The target was a BFN domain-containing protein from Caldivirga, of which the sequence below may represent a single domain.

Target sequence: MPNQETTKDYLEAVVEGVYVTSTGAEAVMLLSTEEWGDFVLPIWIGMAEALSIQKAMGQTDFPRPLTHDLLVDILERLNATIEKVTIDALVDHTYTATIYLKDNRTGSQHYIDARPSDAVAVALRVNAPIFVANHLKQYTVSINELLGKSNQEEGEEGKSI

Starting minibinder sequence: MSLYEEFARSGDFSERFQSASREDKVEILRQALEENGADGAEALRARRAARRERRRARRERRR

All structures and binding outcomes described here were predicted by computation, and none was measured in an assay.

## Round 1: A8E

Predicted binding deteriorated after A8E. Ala8, in the binder's first helix, had only grazed the target's loop residue Thr23, whereas the longer glutamate rested against it. This placed a charge beside a neutral residue without adding a hydrogen bond, and the salt bridge from binder Arg58 to target Glu34 disappeared. Either change may have outweighed the closer contact, and the starting design was retained.

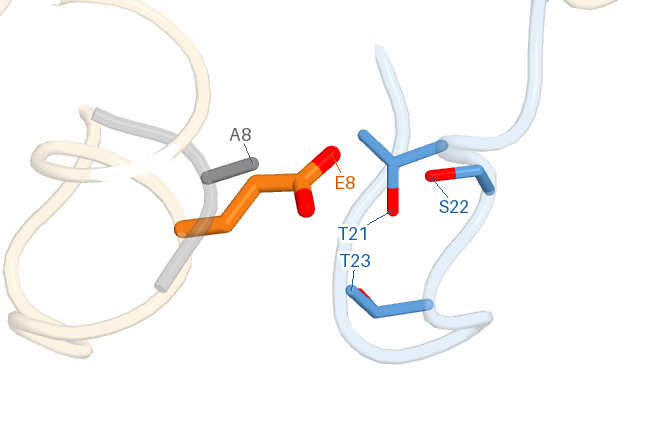
A8E beside target Thr21, Ser22 and Thr23, with the old side chain in gray, the new one in orange and target residues in blue. Throughout, dashed lines are the polar contacts of just the one model drawn; the text follows the consensus of the predictions, so the two can differ.

## Round 2: E15A/L44I

Modelled affinity after E15A/L44I stood below that of the starting design, which remained the best so far. In the binder's second helix, Ala15 kept the glutamate's contact with target His93. In the fourth, Ile44 still touched target Leu147 but exchanged Glu16 for Tyr19 and Ile143, seemingly better partners for a hydrophobic side chain. Elsewhere, binder Phe7 left target Trp44 and binder Arg58 lost its salt bridge. The decline could not be assigned to either substitution alone.

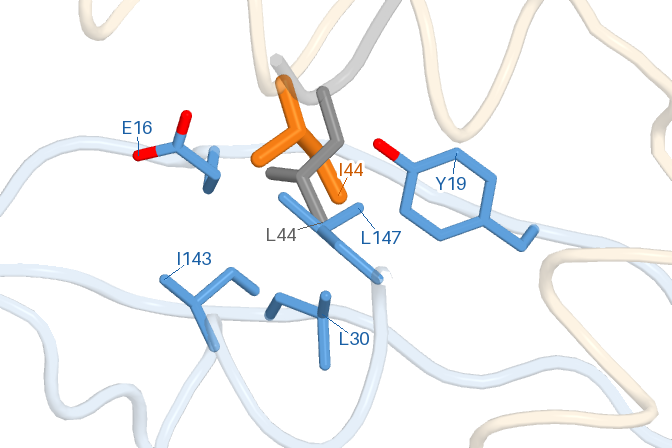
L44I with target Glu16, Tyr19, Leu30, Ile143 and Leu147.

## Round 3: F7L/I28V

F7L/I28V was expected to leave binding essentially as it was. Binder Phe7 and Ile28, from the first and third helices, had both lain against target Trp44. Val28 preserved that contact, but Leu7 made no consistent contact with the target. The remaining hydrophobic residues around the tryptophan may have sufficed to cover it. The pair was not carried forward.

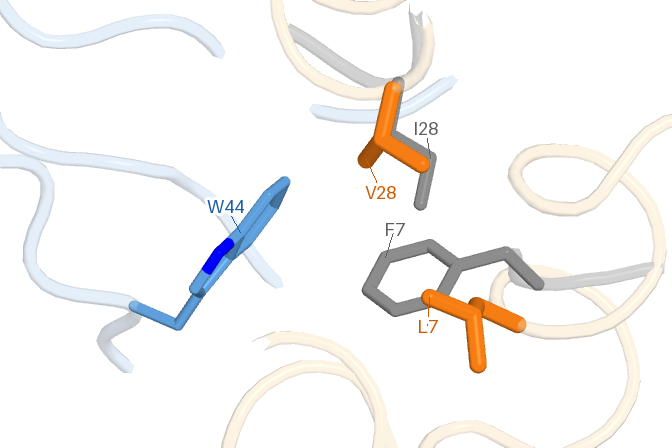
F7L and I28V around target Trp44.

## Round 4: A32L/R48M

Binding was predicted to improve after A32L/R48M. Ala32, in the binder's third helix, had scarcely reached the target's strands, whereas leucine settled against target Tyr19, Thr21, Val28 and Trp44, apparently filling a largely hydrophobic space.

In the fourth helix, binder Arg48 had formed salt bridges with target Glu16 and Asp38 and a hydrogen bond to the Gly37 backbone. Methionine gave these up, but lay along Glu16, Asp38 and Ile143 and newly reached Val40. Nonpolar burial may have been worth more than the ionic pairs, although the two substitutions were not tested separately. This variant became the best design so far.

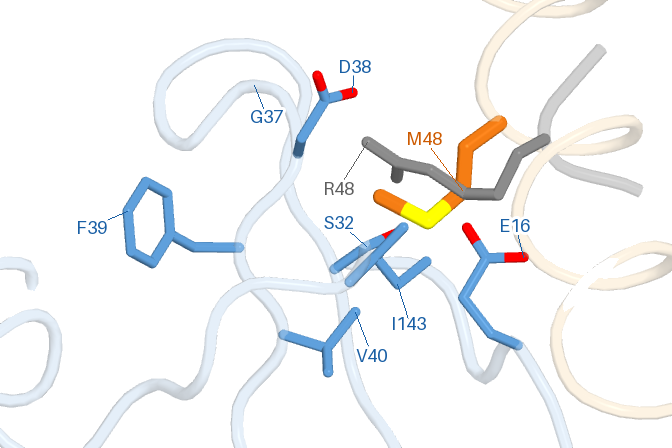
R48M among target Glu16, Gly37, Asp38, Val40 and Ile143.

## Round 5: F7V

Computed affinity after F7V stood far below that of the round 4 design, and the substitution was discarded. Binder Val7 did not maintain the phenylalanine's contact with target Trp44, and the first helix also lost its contacts with target Ser22 and Thr23. Leu7 had left Trp44 without an evident penalty in round 3, albeit in a different sequence, so that loss alone was an incomplete explanation. The smaller, beta-branched valine may additionally have supported the helix less well.

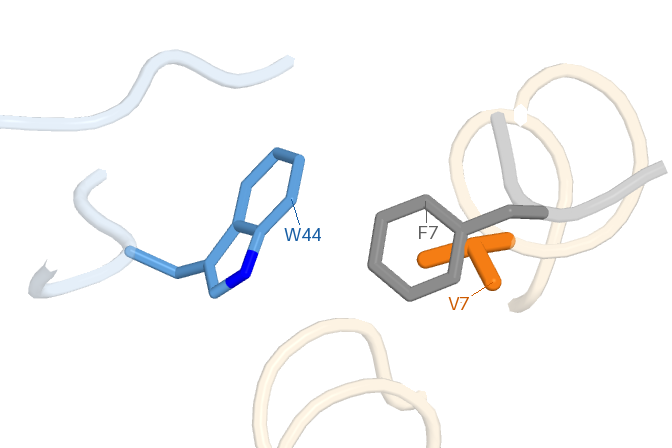
F7V next to target Trp44.

## Round 6: Q18R/V26T

Q18R/V26T was expected to weaken binding greatly and was not kept. In the binder's second helix, Gln18 had rested on target Leu90, while arginine met His93 instead. In the third, Thr26 gained a hydrogen bond to target Glu145 but lost the valine's contact with Leu146. Binder Phe7 also parted from target Trp44. The new polar bond apparently could not compensate for these lost contacts with hydrophobic residues.

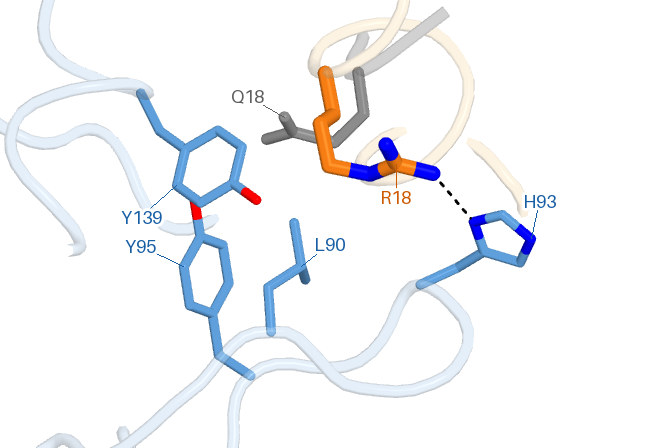
Q18R near target Leu90, His93, Tyr95 and Tyr139.

## Round 7: R55K

Predicted binding remained comparable after R55K. Arg55, towards the end of the binder's fourth helix, had touched target Glu34, whereas lysine retained the positive charge but found no lasting partner. This peripheral contact therefore seemed to contribute little, and the round 4 design remained the best so far.

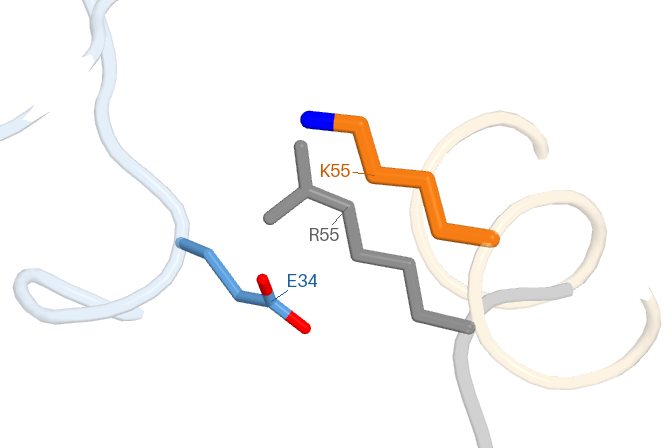
R55K beside target Glu34.

## Round 8: E15S/L32K

Modelled affinity after E15S/L32K fell far below that of the best design so far, and both substitutions were dropped. Binder Ser15 only brushed target His93. Binder Lys32 still lay against target Tyr19, Thr21 and Trp44, but touched Val20 in place of Val28 and formed no salt bridge. The first helix also lost contact with target Ser22 and Trp44. An unpaired charge in a hydrophobic site was a plausible cause, although the serine may have contributed.

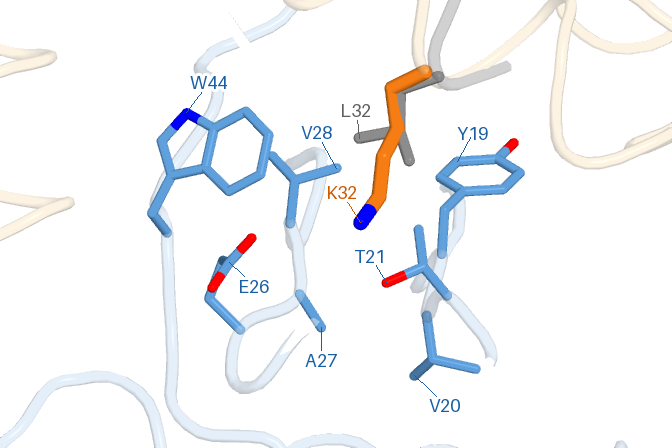
L32K among target Tyr19, Val20, Thr21, Val28 and Trp44.

## Round 9: L33F

L33F was expected to weaken binding, so leucine was retained. Leu33, in the binder's third helix, had contacted target Tyr19, and phenylalanine extended this to Leu30 and Leu146. However, binder Val26 lost target Leu146, and the first helix lost its contacts with target Ser22 and Thr23. The larger ring may have gained its local contacts at the expense of the fit elsewhere.

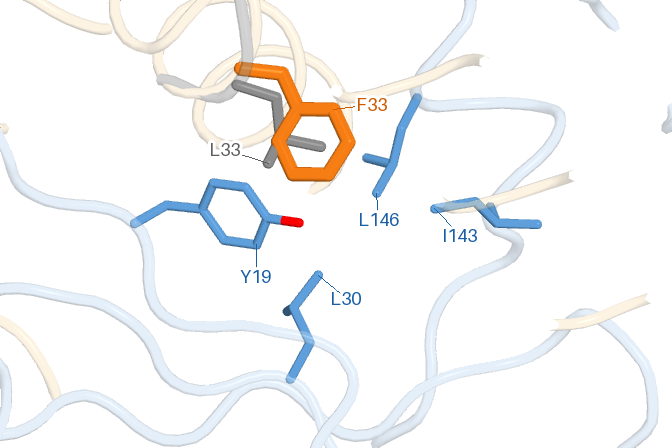
L33F with target Tyr19, Leu30, Ile143 and Leu146.

## Round 10: F17Y/E42Y

Computed binding remained comparable after F17Y/E42Y. In the binder's second helix, Tyr17 lay against target Pro42 and Trp44 as phenylalanine had. In the fourth, Tyr42 touched target Leu147 as glutamate had. Both sites appeared to accommodate a tyrosine without giving its hydroxyl a bonding partner on the target, and the pair was not adopted.

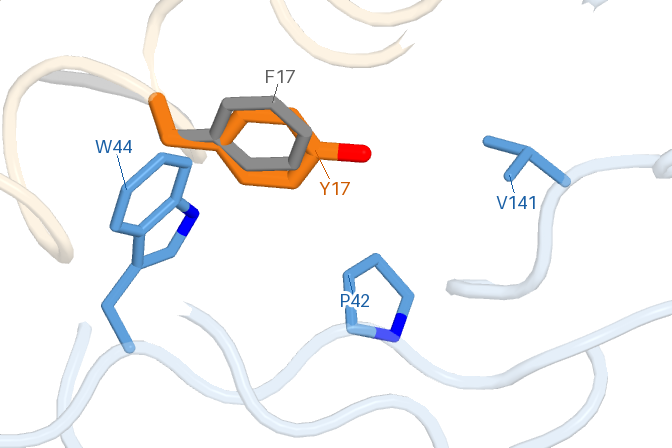
F17Y near target Pro42, Trp44 and Val141.

## Round 11: A41E

Predicted affinity after A41E stood below that of the best design so far, so alanine was kept. Ala41, in the binder's fourth helix, had sat against target Leu147, which glutamate hardly reached. Along the same helix, binder Glu42, Arg45 and Met48 lost contact with target Leu147, Ile143 and Val40, respectively. A larger, charged side chain probably prevented close approach to this nonpolar surface.

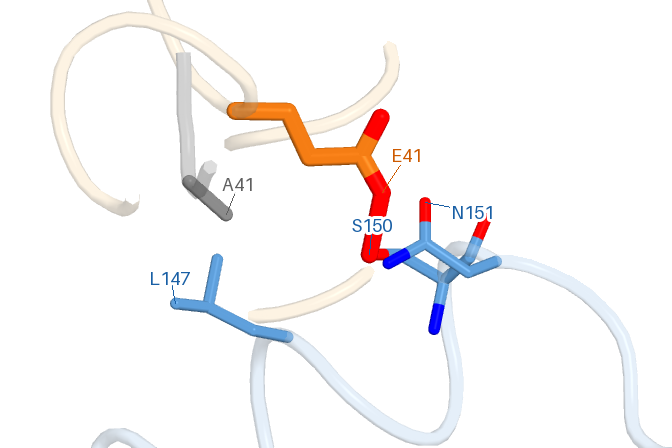
A41E beside target Leu147, Ser150 and Asn151.

## Round 12: V26K/L33V

V26K/L33V was expected to weaken binding and was set aside. Binder Lys26 preserved the valine's contacts with target Glu145 and Leu146 and added a salt bridge to Glu145, while the smaller Val33 still touched target Tyr19. These local contacts did not explain the decline. Elsewhere, binder Glu35 lost its hydrogen bond to the target's Ser22 backbone, and binder Arg52 its salt bridge to target Asp38.

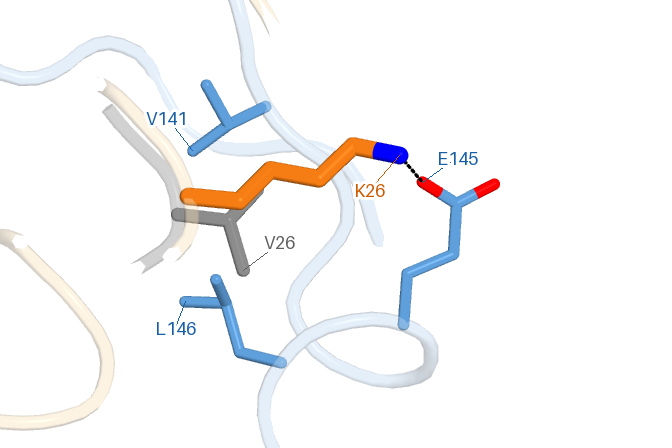
V26K with target Val141, Glu145 and Leu146.

## Round 13: Q18A/L29I

Predicted binding deteriorated sharply after Q18A/L29I, and neither substitution was retained. Binder Ala18 touched target His93 instead of Leu90. In the third helix, Ile29 kept the leucine's contacts with target Val28 and Pro42 but exchanged Val141 for Leu146. The binder shifted on the target, and its first helix lost contact with Ser22 and Trp44. As in round 6, replacement of Gln18 accompanied a large loss, although altered branching at position 29 could equally have disturbed the fit.

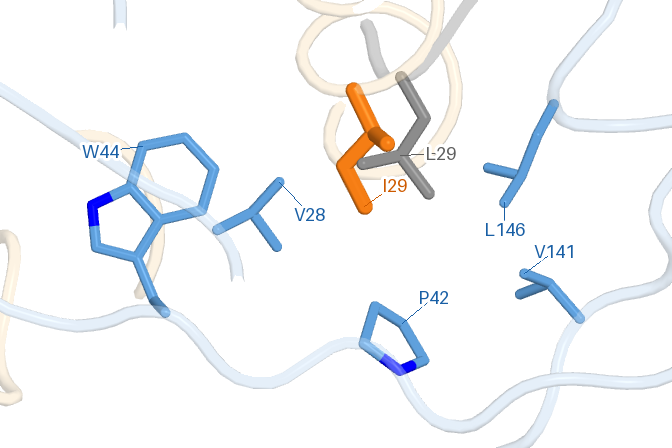
L29I among target Val28, Pro42, Trp44, Val141 and Leu146.

## Round 14: N36W/L44F

Computed affinity after N36W/L44F stood far below that of the best design so far, and the pair was rejected. In the binder's third helix, Trp36 still met target Tyr19 but lacked the asparagine's hydrogen bond to the Val20 backbone. Binder Phe44 lost the leucine's contacts with target Glu16 and Ile143 and established no stable replacement. Contacts with the target loop from Thr21 to Thr23 were also lost, suggesting that one or both rings were too bulky.

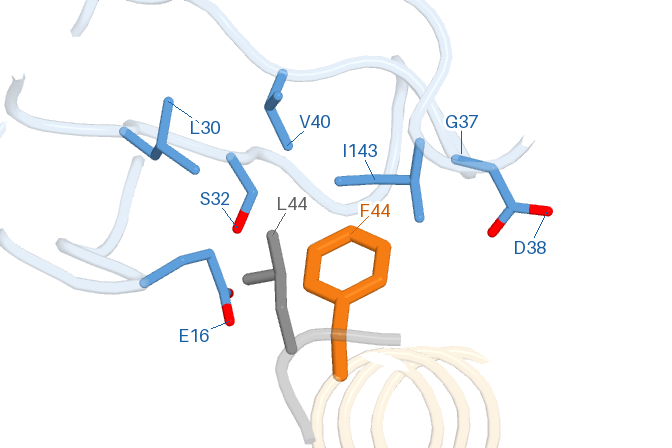
L44F near target Glu16, Leu30, Val40 and Ile143.

## Round 15: E35L/N36D

E35L/N36D was expected to leave binding about the same and was not carried forward. Binder Leu35 and Asp36 remained against target Ser22 and Tyr19, respectively, but the hydrogen bonds to the backbones of Ser22 and Val20 disappeared. These bonds thus seemed dispensable, which made bulk a likelier explanation for round 14 than the loss of the asparagine's bond.

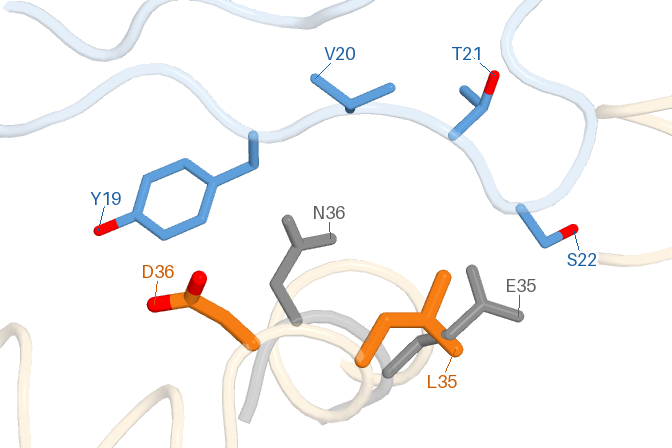
E35L and N36D beside target Tyr19, Val20, Thr21 and Ser22.

## Round 16: R30Y

Modelled binding remained comparable after R30Y. Tyrosine, in the binder's third helix, kept the arginine's contact with target Leu146 and extended to Lys149 and Ser150. Binder Glu27 gained a salt bridge to target Lys149, while binder Ala41 lost target Leu147. The added contacts lay beyond the end of the target's helix, where the chain may be too flexible to offer much benefit. The round 4 design was retained.

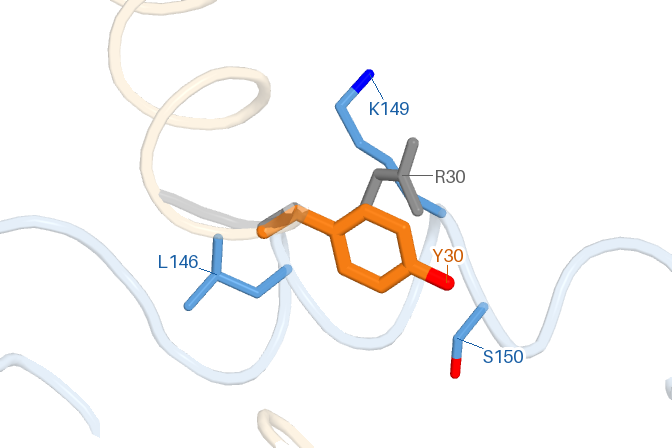
R30Y with target Leu146, Lys149 and Ser150.

## Round 17: L44I

Predicted affinity after L44I stood above that of the round 4 design, making this variant the best design so far. Binder Ile44 kept the leucine's contacts with target Glu16 and Ile143 and added Tyr19. Nearby, binder Leu33 gained target Leu30 and Leu146, and binder Ala41 gained Ile143, although binder Val26 and Glu35 lost contacts. Isoleucine's shape apparently allowed the third and fourth helices to fit this hydrophobic surface more closely. The decline in round 2 may therefore have reflected E15A or the absence of A32L/R48M.

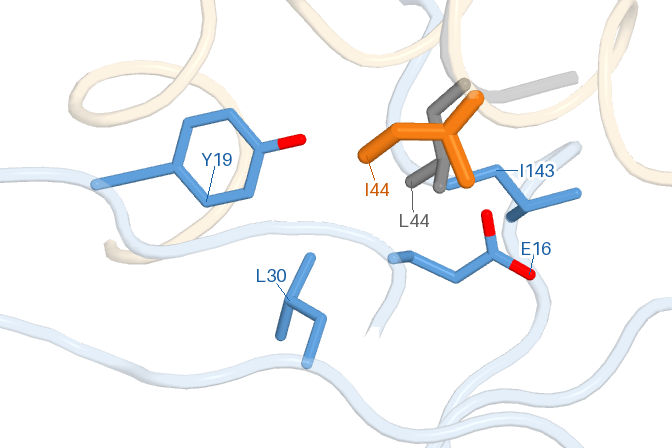
L44I among target Glu16, Tyr19, Leu30 and Ile143.

## Round 18: F17I

F17I was expected to weaken binding and was not kept. Binder Phe17 had spanned target Pro42 and Trp44, whereas isoleucine reached only the tryptophan, which binder Phe7 also ceased to touch. Since tyrosine had preserved both contacts in round 10, the site appeared to prefer the broad face of an aromatic ring.

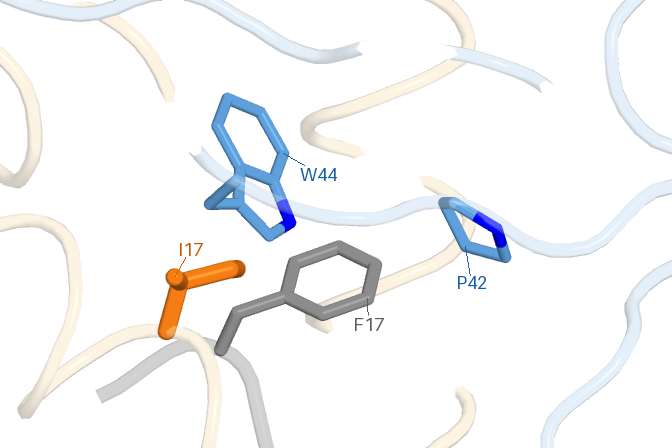
F17I beside target Pro42 and Trp44.

## The final design and the target's preferences

The best design overall was that of round 17, which carried A32L/L44I/R48M. It was predicted to bind far better than the starting design, with a confidently modelled interface.

Final sequence: MSLYEEFARSGDFSERFQSASREDKVEILRQLLEENGADGAEAIRARMAARRERRRARRERRR

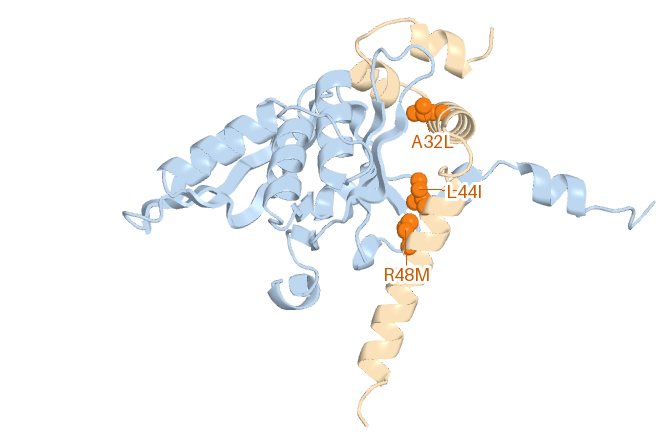
The final complex, with the target in pale blue, the binder in pale orange and side chains that differ from the start as orange spheres.

The predictions favored close hydrophobic packing in two adjoining regions. Around target Trp44, Pro42 and Val28, they favored an aromatic residue at binder position 17, phenylalanine over valine at 7, and leucine at 29 and 32. Along target Tyr19, Val40, Ile143, Leu146 and Leu147, they favored leucine at binder position 33, a small alanine at 41, isoleucine at 44 and methionine at 48. The evidence for positions 29, 32 and 48 came only from paired substitutions, as did the case for keeping Gln18 against target Leu90.

Binder arginines formed salt bridges with target Glu16, Glu34, Asp38 and Glu145, but variants that added polar bonds brought no predicted gain, and positions 30, 35, 42 and 55 tolerated change. The predictions argued against introducing glutamate at binder positions 8 and 41 or a large ring at 33 and, less certainly, against lysine at 32 or large rings at 36 and 44.